Mutating a minibinder against a Chthoniobacter DUF2383 protein

The binder covers a helical face of a DUF2383 domain-containing protein from Chthoniobacter. Two exposed leucines give this surface a small hydrophobic patch, which is surrounded by glutamines, glutamates and lysines. The 89-residue minibinder lies across it using its first and fourth helices.

Target sequence: METITDLRSLLNDLIQTCKDGQEGYLTAAENVVDEEAKEFCNQCSLQRAKFAGELQSLAHELGNSNPEYASSVAGALHRGWINLKSAIVNREAHAILRECERGEGCAAETYDKVLQHALPAPIEETVRRHATAIHVAHERARALADAAAPHWV

Starting binder: MEEDEYESGKSRARTVLQFAREDLGNDGLDDDDIDDIVDRFADAGPGSVDEAVETFRDLLADYDDDITPADDNFIELAARILLRAFRRR

A model of the two together, with the target as the first chain:
Amino acid sequence: METITDLRSLLNDLIQTCKDGQEGYLTAAENVVDEEAKEFCNQCSLQRAKFAGELQSLAHELGNSNPEYASSVAGALHRGWINLKSAIVNREAHAILRECERGEGCAAETYDKVLQHALPAPIEETVRRHATAIHVAHERARALADAAAPHWV
Amino acid sequence: MEEDEYESGKSRARTVLQFAREDLGNDGLDDDDIDDIVDRFADAGPGSVDEAVETFRDLLADYDDDITPADDNFIELAARILLRAFRRR
């Protein structure tokens, strides 16, 4: 099993991942016109808010009342959402959805990396459930981005 | 190109509550309950995020007494999305 300090660091990485996704999806939802894509992004934003809260509760149970310290594992988390602002400024719905796909892919990788650690059962169960849902959302984001791609007429 | 923004707002709000039903750990909300909450939220017409959060939490309390601290971030975000469903800006 990981130490308490290591568990806090892993949970903080996931909390940040979920908060980044929550904000990224909310922003994407505000800037896509397609109703189906907007609904998907809102749902994913809500999902990430739920996941962040669950992870924060787990961190609190470990006695971590100050969870703001970020670890090096989190360094890859921000790469998937980096281009969202540019896609929005250019008003490119396809590019916005590609950033959602990229961001969700980064989140899935982070969750998979955390799951390679020896986690206490309650934490592992929560993280695995999140990872499963995030992998499903990743494939859905890909499908929506593909559907928004210019159709060669 | 005349759209019914009220009906579009209710459709978006309904989607939020359908998702909230599954993630609040309470499956007692049926489609009629959701429609009631959407209508009552729209009728209350909250004017701020804080007001929207209070309104949404009060409406949920009629249906679910088991809301926990783990749900606070979700409830706040859901209320913000509900507020935006009925506002143009």
């Amino acid at each position: 099993m990981e130490t308490i300090t290591d568990l806090r660091s892993l949970l903080n990485d996931l909390i940040q991942t979920c908060k980044d996704g929550q904000e990224g999806y909310l922003t994407a939802a505000e800037n896509v016109v397609d109703e189906e894509a907007k609904e998907f992004c809102n749902q994913c934003s809500l999902q990430r808010a739920k996941f962040a809260g669950e992870l924060q509760s787990l961190a609190h149970e470990l006695g971590n009342s100050n969870p703001e310290y970020a670890s090096s594992v989190a360094g890859a988390l921000h790469r998937g959402w980096i281009n969202l602002k540019s896609a929005i400024v250019n008003r490119e719905a396809h590019a916005i959805l590609r950033e959602c796909e990229r961001g969700e892919g980064c989140a899935a990788e982070t969750y998979d990396k955390v799951l390679q650690h020896a986690l206490p059962a309650p934490i592992e169960e929560t993280v695995r459930r999140h990872a499963t849902a995030i992998h499903v959302a990743h494939e859905r984001a890909r499908a929506l981005a593909d559907a928004a791609a210019p159709h060669w007429v | 190109m005349e759209e019914d923004e009220y009906e579009s707002g209710k459709s978006r709000a309904r989607t939020v509550l359908q998702f909230a039903r599954e993630d609040l750990g309470n499956d007692g909300l049926d489609d009629d309950d959701i429609d009631d909450i959407v209508d009552r939220f729209a009728d209350a017409g909250p004017g701020s995020v804080d007001e929207a959060v209070e309104t949404f939490r009060d409406l949920l309390a009629d249906y679910d007494d088991d809301i926990t601290p783990a749900d606070d971030n979700f409830i706040e975000l859901a209320a913000r999305i509900l507020l935006r469903a009925f506002r143009r800006r």

Every structure and every shift in binding described here comes from computation, and none has been checked by experiment.

At the start, binder helix 4 sets F74, L77 and I81 against the patch formed by target L26 and L46, and its R84 makes a salt bridge with target E30. Helix 1 adds T15, F19 and D23. Mutations always refer to the binder, and each variant is built on and compared with the current lead, meaning the best design up to that point.

1. F74Y, L77Q and I81A change three hydrophobic residues on helix 4. F74 lies against target L46 and K50, L77 against Q22, L26, S45 and L46, and I81 against L26, N42 and L46. The combination is predicted to weaken binding, so the starting design remains the lead. The model cannot place this variant on the target with confidence. Making two side chains more polar and shortening a third probably removes too much hydrophobic contact, though their separate effects are unknown.

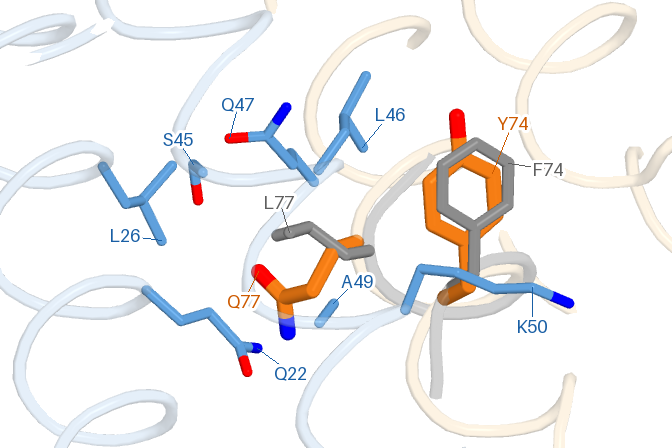
Close-up of L77Q and F74Y near target Q22, L26, L46 and K50, with old side chains in gray, new ones in orange and target residues in blue. The close-ups each come from a single predicted structure, whose polar contacts are dashed; some don't hold up in repeat predictions, and the text doesn't count them.

2. L77T, on its own, replaces the leucine that touches target Q22, L26, S45 and L46. The result is a large predicted gain, and this variant becomes the lead. T77 hydrogen bonds to Q22 while staying against S45 and L46. Elsewhere, binder N73 now meets target A49, and binder R80 rests on L26 and forms a salt bridge with E23. Threonine offers a hydroxyl for the polar edge of the site and a methyl for the nonpolar side, and its smaller size may let the helix sit more snugly.

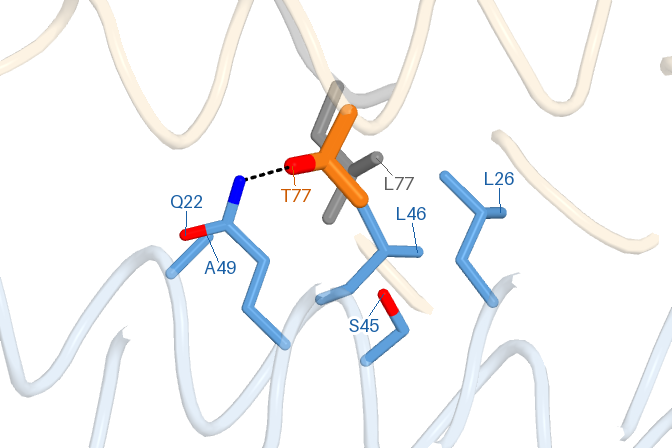
Close-up of L77T with target Q22, L26, S45, L46 and A49.

3. F19K, N73K and T77I come together. In the lead, F19 touches target Q43 and L46, N73 touches A49, and T77 holds the hydrogen bond to Q22. Predicted binding is reduced, and none of the three is kept. I77 still contacts Q22, S45 and L46, but has no hydroxyl to bond with. K19 of the binder makes a backbone hydrogen bond with Q43 but leaves L46, and K73 only grazes the target. Binder R80 loses its contacts, while A70 reaches target G53 and D71 pairs with K50. The missing bond to Q22 is a plausible cause, but either lysine could contribute.

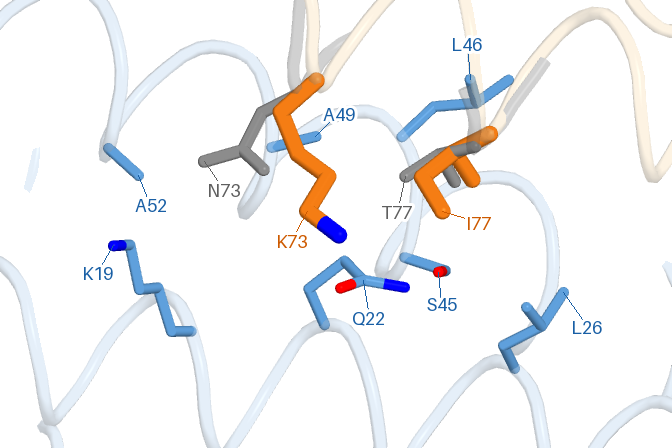
Close-up of T77I and N73K around target K19, Q22, L46 and A49.

4. A70T, N73E and R84Y run the length of helix 4. A70 just brushes target G53 and S57, N73 sits on A49, and R84 is paired with E30. By the model, the variant is about as likely to bind as the lead, which stays in place. T70 remains marginal and E73 forms a salt bridge with target K19. Y84 lies against E30 and hydrogen bonds to its backbone. One salt bridge has been traded for another, so the effects may cancel, or each may simply be small.

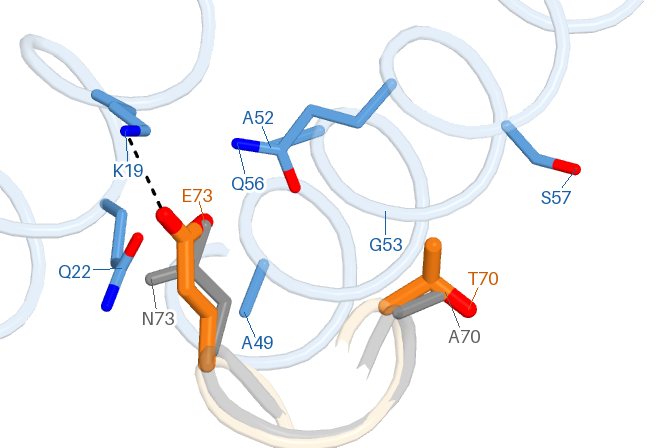
Close-up of N73E and A70T near target K19, A49, G53 and S57.

5. V16I, F74Y and I81F each enlarge a side chain near target L46. V16 makes only glancing contact with it, F74 covers it along with K50, and I81 covers it along with L26 and N42. This set is predicted to weaken binding greatly and is dropped. No reliable bound structure emerges. Crowding around L46 is one possible explanation. Another is F74Y, which was also in variant 1, although it is never tested alone.

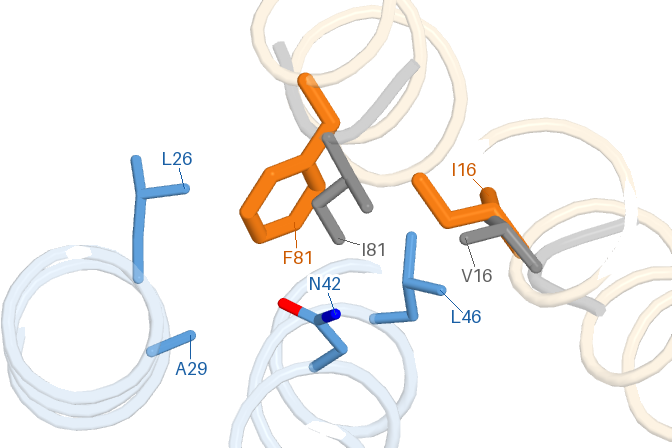
Close-up of I81F and V16I with target L26, A29, N42 and L46.

6. A70R puts a long, charged side chain where alanine scarcely reaches target G53 and S57. Predicted binding is essentially unchanged, and the lead keeps A70. The arginine does hydrogen bond to S57. At the rim of an interface, such a bond competes with water and restrains a flexible side chain, which may be why it adds so little.

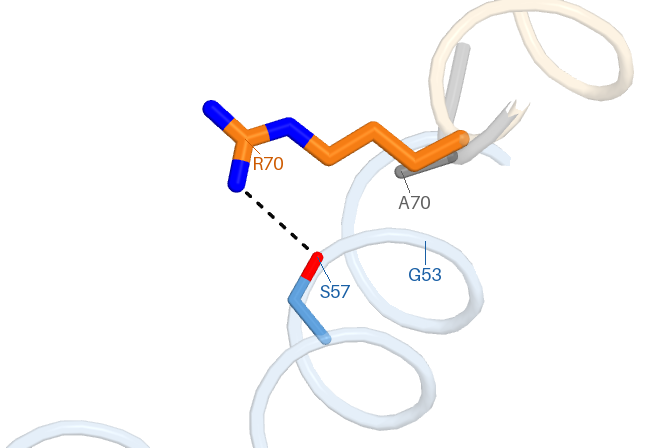
Close-up of A70R with target G53 and S57.

7. D23W, N73E and F74N alter the residues that touch target K50 (D23), A49 (N73), and both L46 and K50 (F74). The variant is far less likely to bind, by the model, and is discarded. It has no dependable docked position from which to read contacts. Since N73E was tolerated in variant 4, suspicion falls on the other two. Asparagine cannot supply the broad nonpolar face of phenylalanine, and tryptophan puts bulk where an acid sat beside a target lysine.

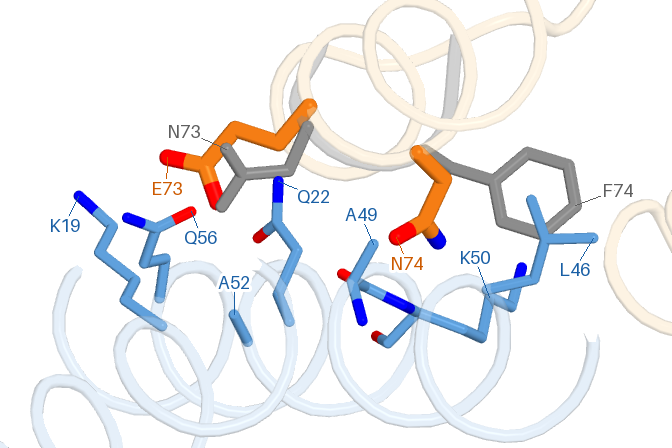
Close-up of N73E and F74N laid onto the earlier design's pose, near target K19, L46, A49 and K50.

8. A70T now appears alone, at the alanine that lightly touches target G53 and S57. There is no clear predicted gain or loss, so the lead stands. T70 makes no lasting contact with the target. Together with A70R, this suggests that the position is too peripheral to matter much.

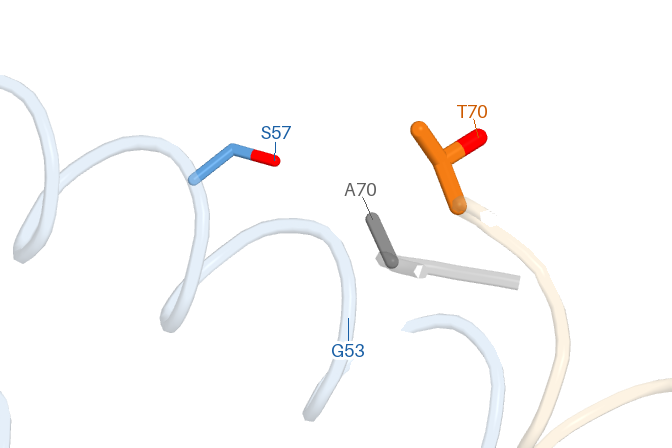
Close-up of A70T beside target G53 and S57.

9. F19Y adds a hydroxyl to the helix 1 ring that rests on target Q43 and L46. Predicted binding stays about level, and the mutation is not carried forward. Tyrosine touches the same residues, so the ring seems to do the same job while the hydroxyl finds no partner.

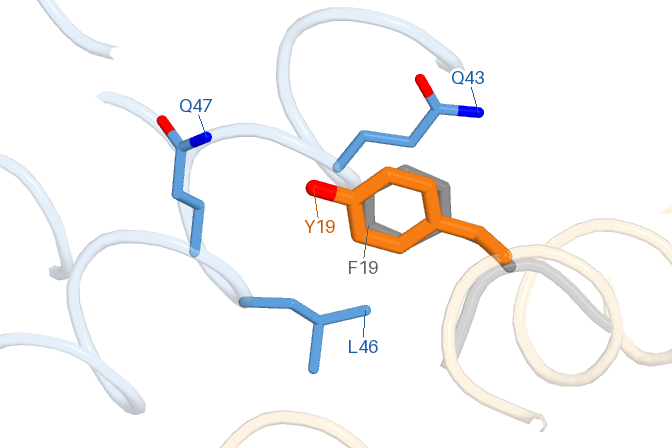
Close-up of F19Y with target Q43, L46 and Q47.

10. T15V swaps a hydroxyl for a methyl on the helix 1 residue that leans on target E39. The model sees little difference in binding, and T15 stays. Valine has no persistent contact with the target, which suggests that the contact with E39 contributes little.

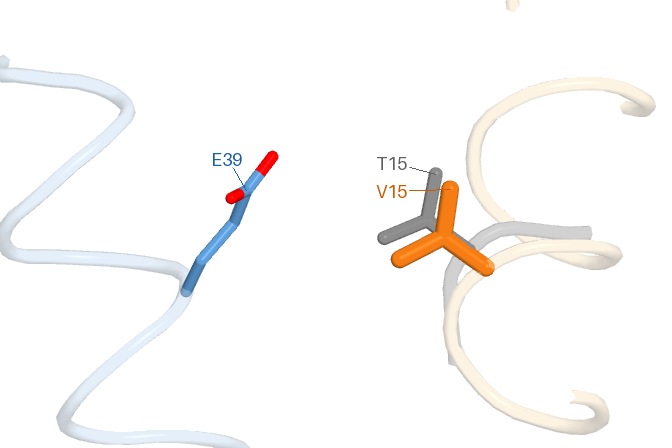
Close-up of T15V next to target E39.

11. N73H places a small polar ring where asparagine touches target A49. This is predicted to leave binding much as it is, so the lead does not change. H73 keeps A49 and also reaches target K19. The extra contact may be too modest to repay the cost of taking a polar ring partly out of water.

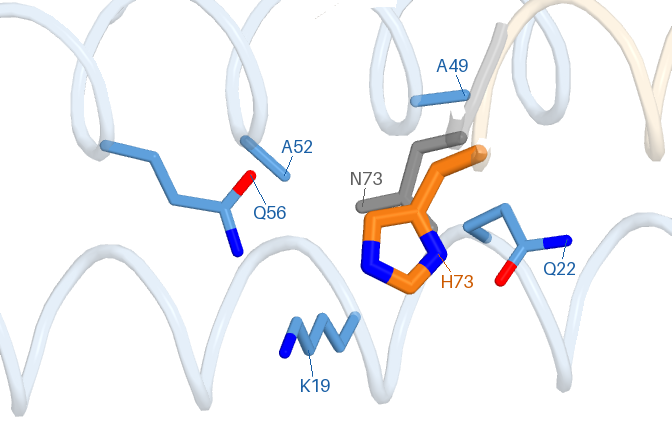
Close-up of N73H with target K19, Q22, A49, A52 and Q56.

12. N73F replaces the same asparagine, on target A49, with a larger, nonpolar ring. Predicted binding is improved, and the variant takes over as lead. F73 spreads across target K19, Q22, A49 and A52, and binder T77 gains packing against Q22 and A49. The two alanines and the carbon stretches of K19 and Q22 appear to form a shallow hydrophobic shelf. That would explain why phenylalanine helps where the more polar histidine does not.

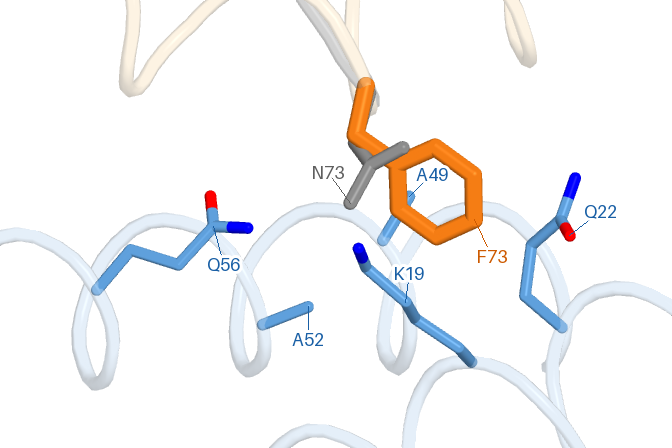
Close-up of N73F with target K19, Q22, A49, A52 and Q56.

13. V16A trims a helix 1 valine that has only faint contact with target L46. The outcome is a predicted loss, and V16 is retained. A16 is similarly marginal, but its surroundings shift. Binder F19 leaves target L46, F73 leaves Q22 and T77 leaves A49, while F73 picks up Q56 and R12 pairs with E35. Valine may therefore support the side chains that do the contacting, so a residue can matter while hardly meeting the target.

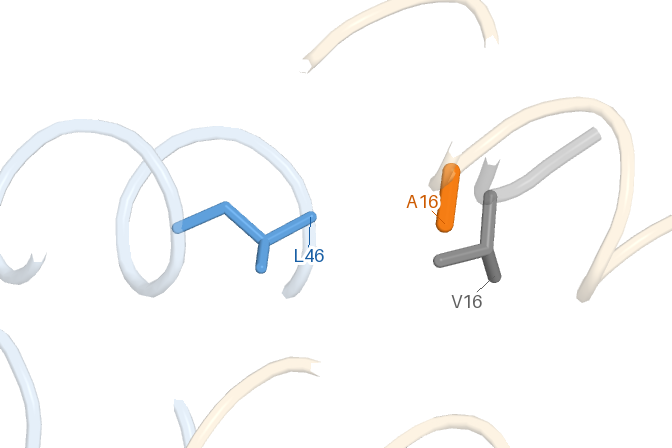
Close-up of V16A near target L46.

14. S11R and Q18R change helix 1 residues with no stable target contact, and R80E reverses the charge of a residue that lies on target L26 and pairs with E23. Together they are predicted to strengthen binding, and all three enter the lead. Neither new arginine settles on the target. E80 stays on L26 without the salt bridge, and binder D23 gains one with target K50. These contacts do not readily explain the gain, and no single mutation can be credited. The pairing with target E23 does appear dispensable.

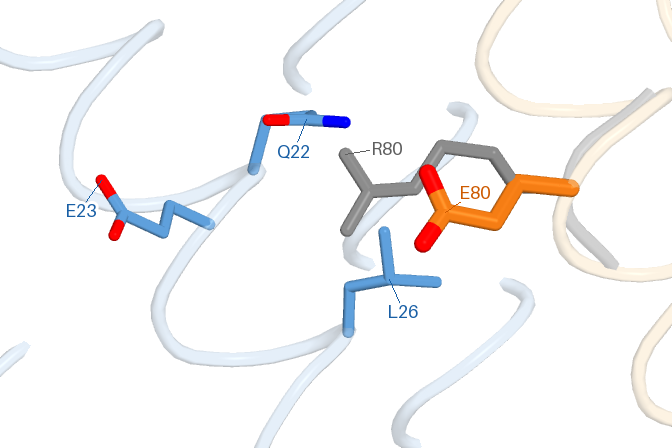
Close-up of R80E with target Q22, E23 and L26.

15. T77R replaces the threonine that hydrogen bonds to target Q22 and nestles against S45, L46 and A49. Predicted binding is sharply reduced, so T77 stays. Arginine still touches Q22 and A49, but the hydrogen bond and the contacts with S45 and L46 are gone. A long, charged side chain probably cannot fit this central spot, consistent with threonine doing better than leucine.

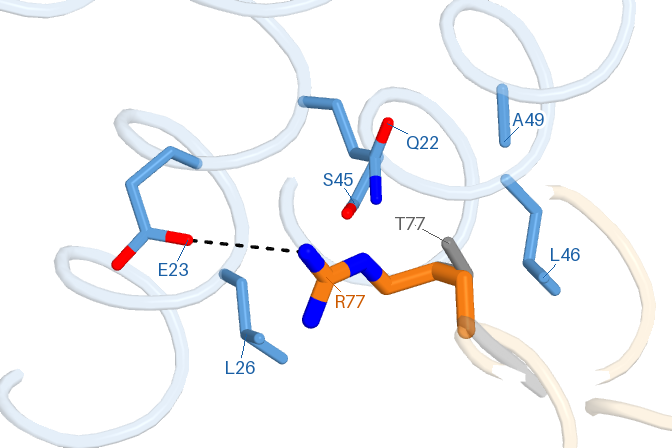
Close-up of T77R with target Q22, E23, L26, S45, L46 and A49.

16. S8R, L17V and F19R all fall on helix 1. S8 and L17 have no regular contact with the target, while F19 lies on Q43 and L46. This variant is more likely to bind, by the model, and becomes the lead. R8 forms a salt bridge with target E35, as does binder R12, which also touches K38. R19 hydrogen bonds to Q43 and keeps contact with L46, unlike the lysine in variant 3. V17 stays off the target, and binder D23 exchanges its salt bridge with K50 for a backbone hydrogen bond. The added polar contacts along helix 1 plausibly account for the gain, though the mutations are not tested separately.

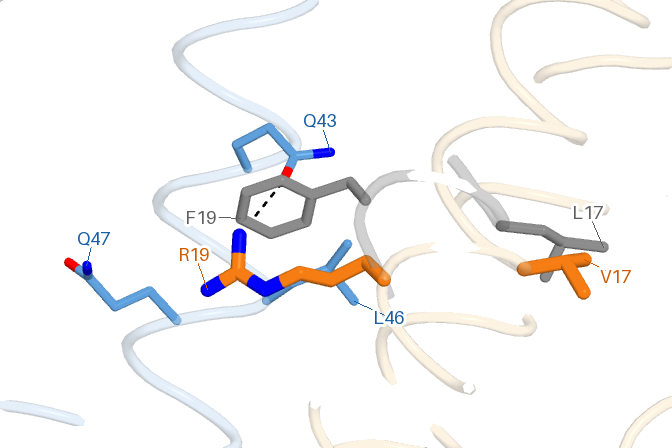
Close-up of F19R and L17V near target Q43, L46 and Q47.

The best design overall is variant 16, which carries S8R, S11R, L17V, Q18R, F19R, N73F, L77T and R80E. Its interface is modelled with confidence, and its predicted binding is far better than that of the starting design.

Final binder: MEEDEYERGKRRARTVVRRAREDLGNDGLDDDDIDDIVDRFADAGPGSVDEAVETFRDLLADYDDDITPADDFFIETAAEILLRAFRRR

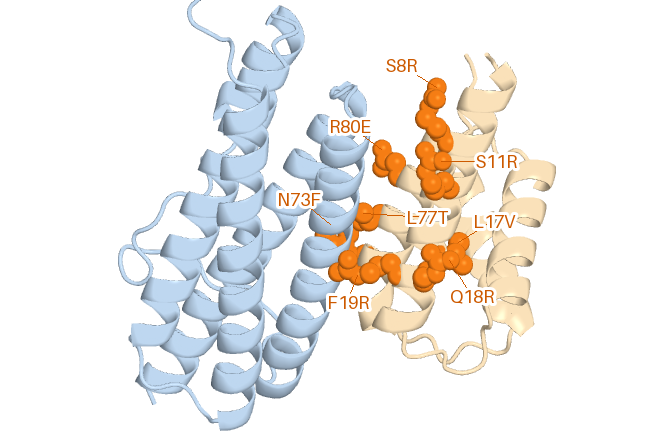
The whole final complex, with the target in pale blue, the binder in pale orange and the side chains that differ from the start as orange spheres.

On this target, the predictions favor an interface carried by helix 4. The clearest preferences, each shown by a single mutation, are a small hydroxyl-bearing threonine at binder position 77, bonded to target Q22, and a nonpolar ring at 73, over target A49 and A52. F74 and I81 cover the leucine patch and look worth keeping, although they were only changed in combinations. Position 16 does better with valine than with alanine.

Around that core, the favored design matches the target's polar rim. Binder R8 and R12 pair with target E35, R84 and R87 pair with E30, D71 and D23 meet K50, and R19 bonds to Q43. The individual worth of these contacts is less certain, and the substitutions tried at 15 and 70 make little difference. The predictions argue against a long, charged residue at 77, against shrinking V16, and against combinations that strip or crowd the hydrophobic cover over target L26 and L46.